# Mutations at the interface of an antibody Fv and an archaeal DUF2286 protein

## The starting interface

The starting design was an antibody Fv modelled against a DUF2286 domain-containing protein from Archaea.

Target sequence: MAKSTVHFVLAGKSDYRDLAPIFGEMLKSALIIADQMLEEEEFTMIEQLNLDDLEQNRKPEGYIRKARIRMVFPMDRKEFYFQSYNNKIVDLNKIRESTAAILDGAKINYSVSEDDDISFDINPKKK

Starting design: VH: EVQLVESGGGLVQPGGSLRLSCAASGFLLKYRYIHWVRQAPGKGLEWVSAIQLIIDLTYYADSVKGRFTISRDNSKNTLYLQMNSLRAEDTAVYYCARLASSYDSDGSFFDVWGQGTLVTVSS VL: DIQMTQSPSSLSASVGDRVTITCQASQDIDDDLNWYQQKPGKAPKLLIYDATKLHTGVPSRFSGSGSGTDFTFTISSLQPEDIATYYCQQFDISGNTFGQGTKVEIK

In silico complex, binder last:
Amino acid sequence: MAKSTVHFVLAGKSDYRDLAPIFGEMLKSALIIADQMLEEEEFTMIEQLNLDDLEQNRKPEGYIRKARIRMVFPMDRKEFYFQSYNNKIVDLNKIRESTAAILDGAKINYSVSEDDDISFDINPKKK
Amino acid sequence: EVQLVESGGGLVQPGGSLRLSCAASGFLLKYRYIHWVRQAPGKGLEWVSAIQLIIDLTYYADSVKGRFTISRDNSKNTLYLQMNSLRAEDTAVYYCARLASSYDSDGSFFDVWGQGTLVTVSS
Amino acid sequence: DIQMTQSPSSLSASVGDRVTITCQASQDIDDDLNWYQQKPGKAPKLLIYDATKLHTGVPSRFSGSGSGTDFTFTISSLQPEDIATYYCQQFDISGNTFGQGTKVEIK
Repeated sequence: MAKSTVHFVLAGKSDYRDLAPIFGEMLKSALIIADQMLEEEEFTMIEQLNLDDLEQNRKPEGYIRKARIRMVFPMDRKEFYFQSYNNKIVDLNKIRESTAAILDGAKINYSVSEDDDISFDINPKKK
Repeated sequence: EVQLVESGGGLVQPGGSLRLSCAASGFLLKYRYIHWVRQAPGKGLEWVSAIQLIIDLTYYADSVKGRFTISRDNSKNTLYLQMNSLRAEDTAVYYCARLASSYDSDGSFFDVWGQGTLVTVSS
Repeated sequence: DIQMTQSPSSLSASVGDRVTITCQASQDIDDDLNWYQQKPGKAPKLLIYDATKLHTGVPSRFSGSGSGTDFTFTISSLQPEDIATYYCQQFDISGNTFGQGTKVEIK
């Protein structure tokens, strides 16, 4: 069964501000794994837009443009997830491992949820 | 302008070791997936391994796993294939090849290949 | 572990002939199949990707079709410069498999 998403749900008192120092590293790692790393100027612009929201504890846009991988911050939840659109190149297990290592290094409490249930795709609030 | 150049091939005895190099010009290896593909004389292509250089993510074909190791020298924009415990069936021309990026194509294929370097494993 | 079986292993045809090469995967690979051309002493060159899509700069006499397990590569009118060996490739980042190759010659 090919997974298409991996979710990181913040736990305890953690919030978006805790992600601000590591957002760029998490996004860059995922983009490199997906073989779609952006030009430096474009990446810096996207990073800064997200940091502006994260530092104010607001839901950032993430990275949802045309891509092999997206980084999505859903409404109404303290979580983010990566969604693959090309499982032949995008190794979601490696993205999970890399992202978990970055979160662990920042001492952020979280849980990981992976979509093992292929019948789920009609309920957007469970993403 | 964009090139990959393999080197380090030669004659080696069974059980021996050899290190191949893949040097890039016109682009930085560290931002790309680079693959090794080999071709025994008069035979077809066989995938050997892949690496993403920044994060050291590696994949190996079962036929070489445990014997071949990819490594790098970022300062020289160069990738290495260390081949140990060589066997006669490892005799081949070894190519390095670059995976096309999403900026260049929506497909998954090798867009740049080197000229190849010959490894002969024989007594 | 995916096996790619390519047929025929060699063929001879006249200039202007239609040439057909087939490739069969041991399991469903959707459309994740590429076709490469390799001339003697040279590295392979991509012709077709995702089973049917023509790579930039490749002449329109080359085409690909199929999905799932059965794939076909066609040269609609063989030219002298098409003398080469042709390979199909199933691609996955964790491992990929080439067919055995089809050597194409002019009679």

All structures and outcomes here came from computational prediction, and none was measured in an experiment. Residues are numbered sequentially along each chain, without an antibody numbering scheme, and binder residues are labelled heavy or light.

Heavy Gln52, Ile54 and Ile55 of CDR-H2 covered a helical patch formed by target Ile32 and Ile33, with heavy Tyr33 of CDR-H1 alongside. Heavy Leu57 rested on target Lys94, and heavy Tyr59 hydrogen-bonded to target Asp91. In CDR-H3, heavy Leu99 and Ser108 met target Ile89, while heavy Ser102 lay against target Arg68. Light Asp32 formed a salt bridge with target Lys88, and light Ile93 contacted the same loop. Each round was compared with the reference, meaning the best design up to that point.

## The heavy-chain loops

Round 1 introduced heavy Y103Q in CDR-H3, where the tyrosine grazed target Gln36, Met37 and Leu38. The mutation was predicted to be tolerated, and the reference was unchanged. Glutamine kept only a marginal contact with target Met37, suggesting that the aromatic ring had contributed little.

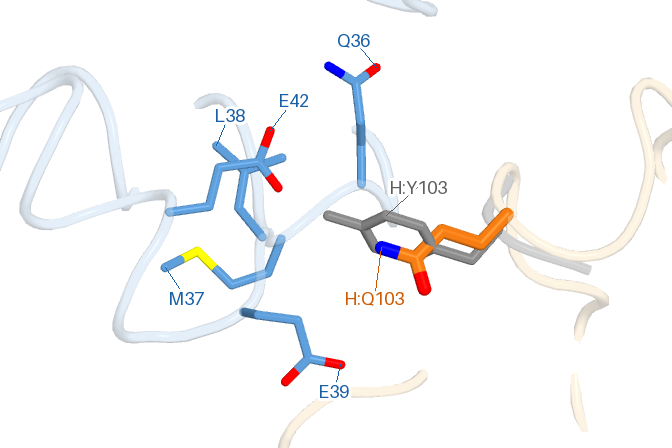
Heavy Y103Q, with the old side chain in gray, the new one in orange and target residues, including Gln36, Met37 and Leu38, in blue. The close-ups each come from a single predicted structure, whose polar contacts are dashed; only those that persist from model to model count as bonds in the text.

In round 2, heavy A100S altered a CDR-H3 alanine at the fringe of target Asp35 and Arg68. The predicted effect was neutral, and the mutation was not kept. Serine only brushed target Asp35, and heavy Ser108 lost its packing against target Ile89. The added hydroxyl apparently found no useful partner.

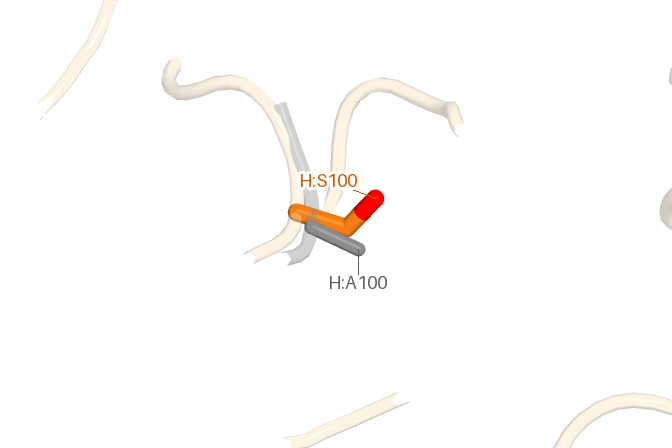
Heavy A100S, with no target residue near enough to be drawn.

Round 3 tested heavy I55V/D106G. The CDR-H2 isoleucine lay against target Ile32 and Ile33, whereas the CDR-H3 aspartate had no consistent partner. Predicted to be advantageous, the pair became the reference. Valine preserved the helix contacts, and the glycine backbone hydrogen-bonded to target Arg68. Heavy Ser101 bonded to the backbone of target Asp35, and the backbones of heavy Ser102 and Asp104 bonded to target Gln36, although heavy Ser102 no longer rested on target Arg68. Glycine may have let the loop settle closer, but neither mutation was tested alone.

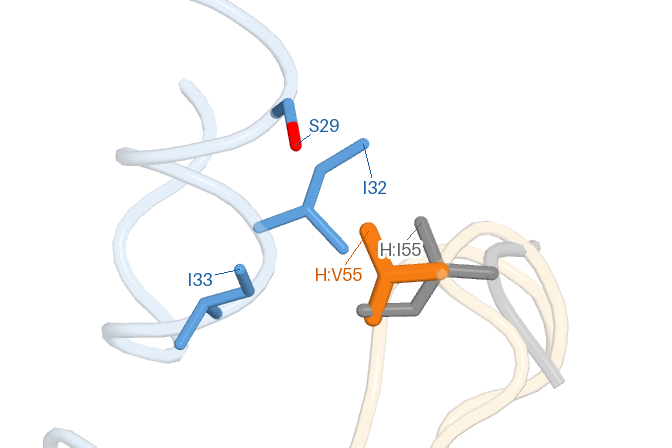
Heavy I55V beside target Ser29, Ile32 and Ile33.

Heavy Y31N/Q52W, in round 4, replaced a CDR-H1 tyrosine lying on target Met37 and a CDR-H2 glutamine lying on target Ile32. The combination was predicted to be severely damaging and was discarded. The Fv could no longer be placed reliably on the target. Lost aromatic packing, crowding by tryptophan or both could have been responsible.

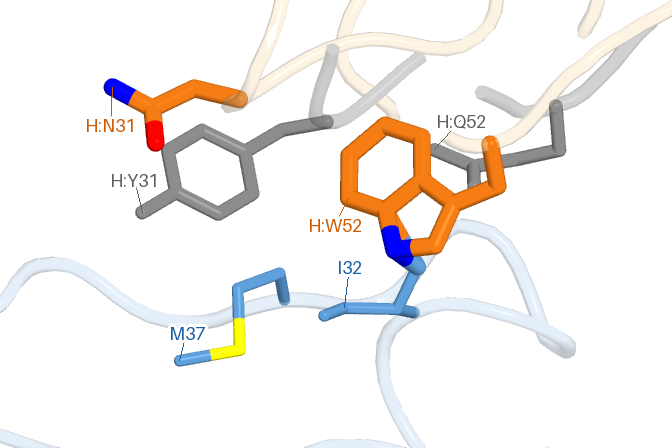
Heavy Y31N/Q52W with target Ile32 and Met37.

## CDR-L3 and the middle of CDR-H3

Round 5 made light F91Y in CDR-L3, where phenylalanine skimmed target Lys88 and Ile89. This was predicted to be damaging, so phenylalanine stayed. Tyrosine made fuller contact with target Lys88, which did not explain the decline.

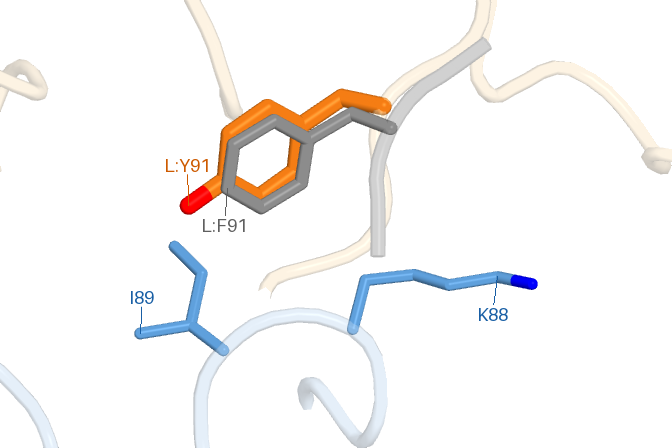
Light F91Y near target Lys88 and Ile89.

In round 6, light I93S shortened a CDR-L3 residue that nestled against target Lys88 and Ile89 and shared a backbone-to-backbone hydrogen bond with the lysine. A strongly damaging effect was predicted, and the reference stood. No dependable binding arrangement emerged. Serine can form the same backbone bond, so the missing hydrophobic side chain was the likelier cause.

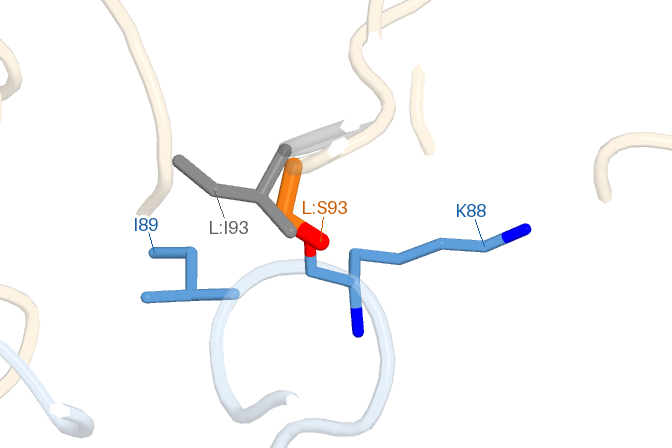
Light I93S superimposed on the earlier design's pose, with target Lys88 and Ile89.

Round 7 introduced heavy S105I in CDR-H3. The serine contacted target Arg68 and Tyr85, and its backbone hydrogen-bonded to target Asn86. The mutation was predicted to be advantageous and was carried forward. Isoleucine lay across target Lys66, Ala67 and Tyr85, with backbone bonds to target Arg68 and Asn86, while heavy Ser101 lost its bond to target Asp35. The larger nonpolar side chain probably covered the target's methyl group, aromatic ring and lysine stem better.

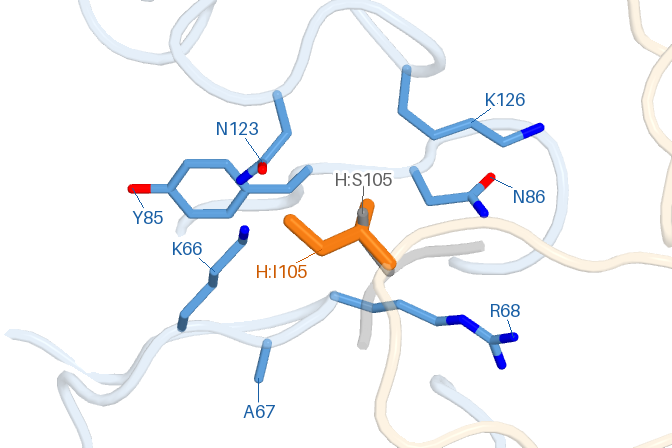
Heavy S105I among target residues including Lys66, Ala67, Arg68, Tyr85 and Asn86.

## Around target Asp35 and Lys88

Round 8 tested heavy Y33M/L57F. The tyrosine pressed against target Ile33 and Asp35 and hydrogen-bonded to the backbone of the former, while the leucine rested on target Lys94. Together the mutations were predicted to be highly damaging, and neither was kept. The modelled complex was too uncertain to interpret. Methionine lacks the tyrosine's ring and hydroxyl, but the bulkier phenylalanine could also have contributed.

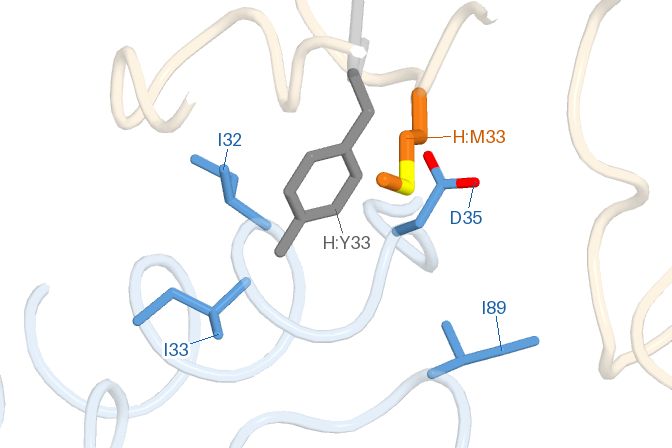
Heavy Y33M with target Ile32, Ile33, Asp35 and Ile89.

Round 9 applied light F91Y to the current reference, in which phenylalanine still grazed target Lys88 and Ile89. It was again predicted to be damaging and was dropped. Tyrosine only brushed target Lys88, and a salt bridge between heavy Arg32 and target Asp35 disappeared. The extra hydroxyl may have fitted poorly in both backgrounds.

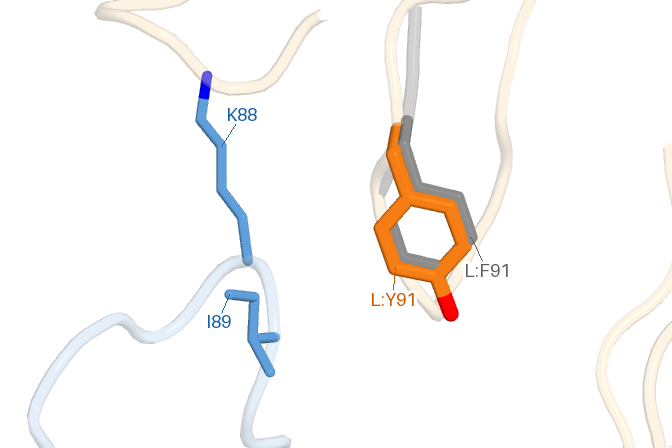
Light F91Y alongside target Lys88 and Ile89.

Heavy S102A, in round 10, removed the hydroxyl from a CDR-H3 serine whose backbone bonded to target Gln36. The prediction was that this would be damaging, and serine was retained. Alanine lost that bond and sat loosely beside target Gln36 and Arg68, although heavy Ile105 gained packing against the arginine. The hydroxyl may have helped to position the loop's backbone.

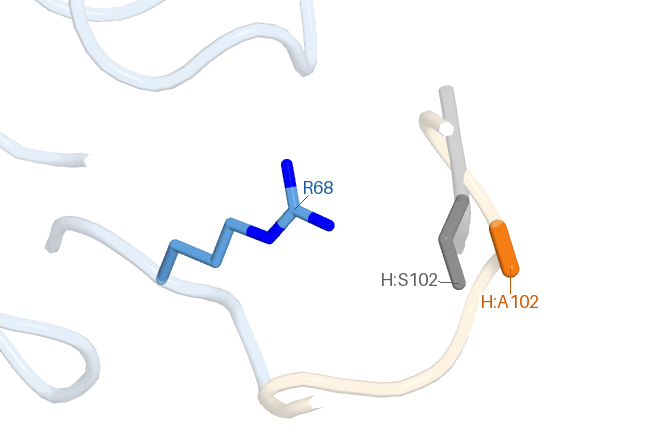
Heavy S102A next to target Arg68.

Round 11 made heavy S101F at the adjacent position, where serine had only faint contact with target Asp35. The mutation was predicted to be tolerated but did not displace the reference. Phenylalanine leaned on target Gln36 and Arg68, and light Asp32 gained a hydrogen bond to target Asn86. However, heavy Ile105 lost its backbone bonds to target Arg68 and Asn86, and light Ile93 lost its packing against target Lys88. Gains and losses seemingly cancelled.

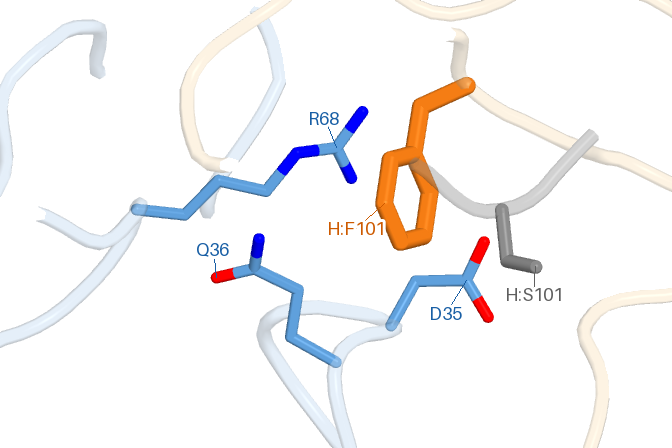
Heavy S101F with target Asp35, Gln36 and Arg68.

In round 12, heavy Y33N alone replaced the CDR-H1 tyrosine that covered target Ile33 and Asp35 and bonded to the target backbone. Predicted to be severely damaging, it was rejected. The Fv had no well-defined placement. Asparagine can hydrogen-bond, so the result suggested that tyrosine's reach and ring mattered, consistent with round 8.

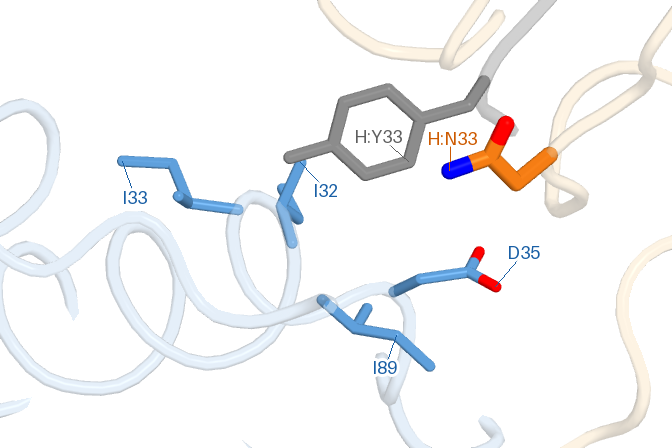
Heavy Y33N with target Ile32, Ile33, Asp35 and Ile89.

Round 13 introduced light D92Y at a CDR-L3 aspartate that scarcely reached target Lys88. The predicted effect was strongly damaging, leaving the reference in place. No reliable complex was obtained, and the sparse original contact did not account for so large a loss. Negative charge near the lysine, or a lack of room for a ring, may have mattered.

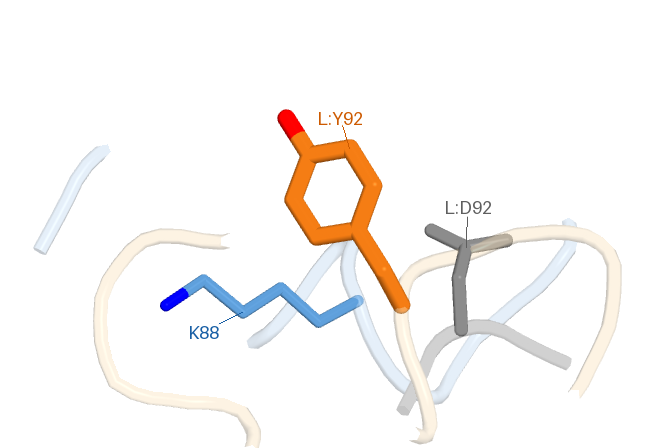
Light D92Y beside target Lys88.

Heavy L99N followed in round 14, at a CDR-H3 leucine that by then only skimmed target Asp35. It too was predicted to be highly damaging and was set aside. The binding orientation became uncertain. Leucine may have supported the base of the loop through hydrophobic packing that asparagine could not supply.

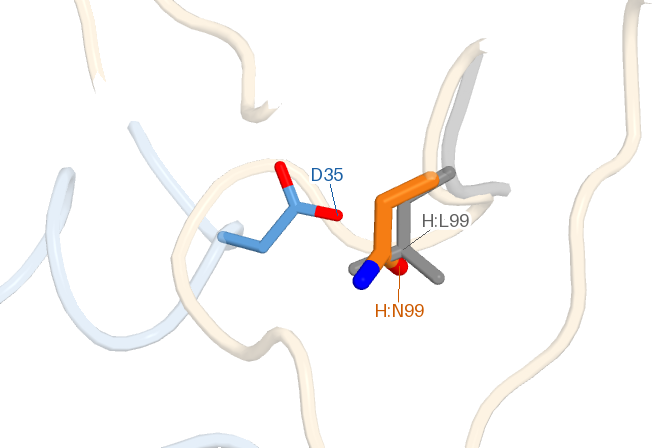
Heavy L99N superimposed on the earlier design's pose, with target Asp35.

## CDR-H3 and the light-chain loops

Round 15 combined heavy G107L/light I93L. The CDR-H3 glycine bonded through its backbone to target Arg68, and the CDR-L3 isoleucine contacted target Lys88 and Ile89. The pair was predicted to be damaging and was not adopted. Both positions kept their backbone bonds, but light Leu93 packed only against target Ile89. Heavy Asp104 and Gly106 lost their bonds to target Gln36 and Arg68, respectively. These losses apparently outweighed new contacts from heavy Val55, Leu57 and Ser101 to target Lys94, Asp91 and Asp35, although the effects of the two mutations could not be separated.

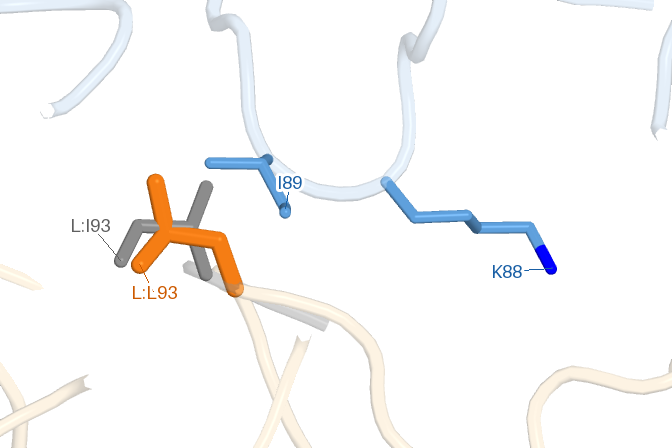
Light I93L with target Lys88 and Ile89.

In round 16, heavy Y103P replaced the CDR-H3 tyrosine, which now grazed only target Gln36. This was predicted to be advantageous, and proline entered the reference. Its own contact remained marginal, but heavy Ser101 gained packing and a hydrogen bond with target Asp35, while heavy Ile105 lost its backbone bond to target Arg68. Because glutamine had been neutral here in an earlier background, proline's backbone constraint was a likelier explanation than removal of the aromatic ring.

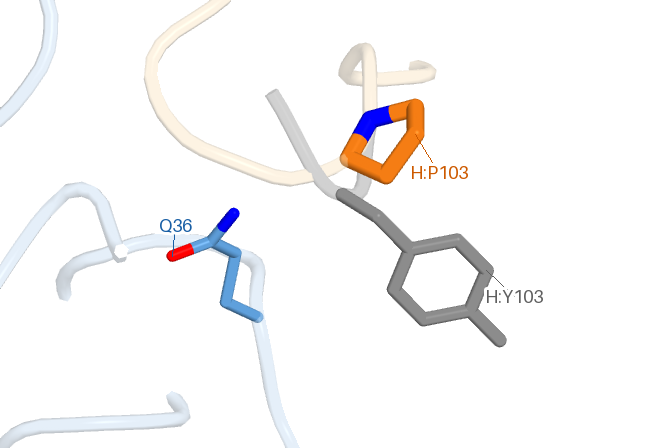
Heavy Y103P near target Gln36.

Round 17 made light D32L in CDR-L1, where the aspartate was then hydrogen-bonded to target Asn86. An advantageous effect was predicted, and the variant became the reference. Leucine settled against target Lys88 and Ile89, and light Asp30 formed a salt bridge with the lysine, while heavy Leu99 lost packing against target Asp35. The loop probably benefited from adding nonpolar contact while a neighbour paired with the charge.

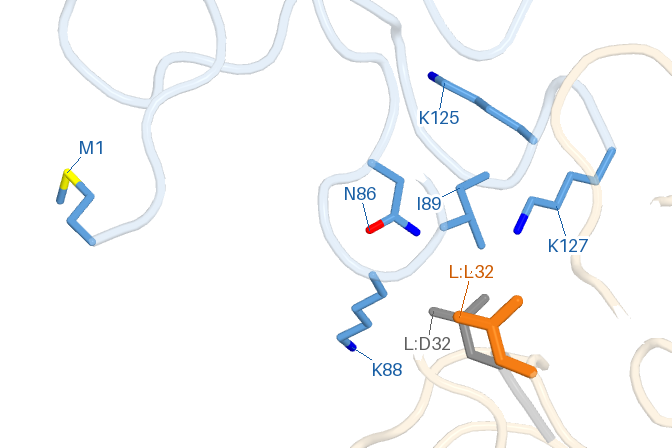
Light D32L among target residues including Asn86, Lys88 and Ile89.

## The interface as a whole

The best design carried heavy I55V/Y103P/S105I/D106G and light D32L. Its interface was modelled with confidence and was predicted to be far better than the starting one.

Final design: VH: EVQLVESGGGLVQPGGSLRLSCAASGFLLKYRYIHWVRQAPGKGLEWVSAIQLIVDLTYYADSVKGRFTISRDNSKNTLYLQMNSLRAEDTAVYYCARLASSPDIGGSFFDVWGQGTLVTVSS VL: DIQMTQSPSSLSASVGDRVTITCQASQDIDDLLNWYQQKPGKAPKLLIYDATKLHTGVPSRFSGSGSGTDFTFTISSLQPEDIATYYCQQFDISGNTFGQGTKVEIK

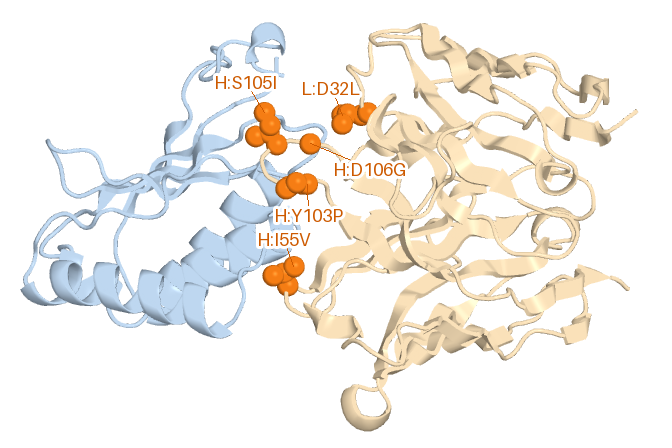
The final complex, with the target in pale blue, the binder in pale orange and side chains that differ from the start as orange spheres.

Around target Ile32 and Ile33, the predictions favored tyrosine at heavy 33, supplying both a ring and a hydrogen bond, beside aliphatic residues at heavy 54 and 55. Near target Arg68, they favored a CDR-H3 that offered backbone hydrogen bonds, with serine at heavy 102, proline at 103, hydrophobic isoleucine at 105 and glycines at 106 and 107, although the glycines were assessed only in paired mutations. At target Lys88 and Ile89, they favored leucine at light 32 and isoleucine at light 93, with acidic residues nearby at light 30 and 92.

The predictions argued against small polar replacements at heavy 33, heavy 99 and light 93, against tyrosine at light 91 or 92, and against the heavy Y31N/Q52W pair. They also favored keeping heavy Leu99 and light Asp92, whose marginal contact with the target did not make them safe to replace.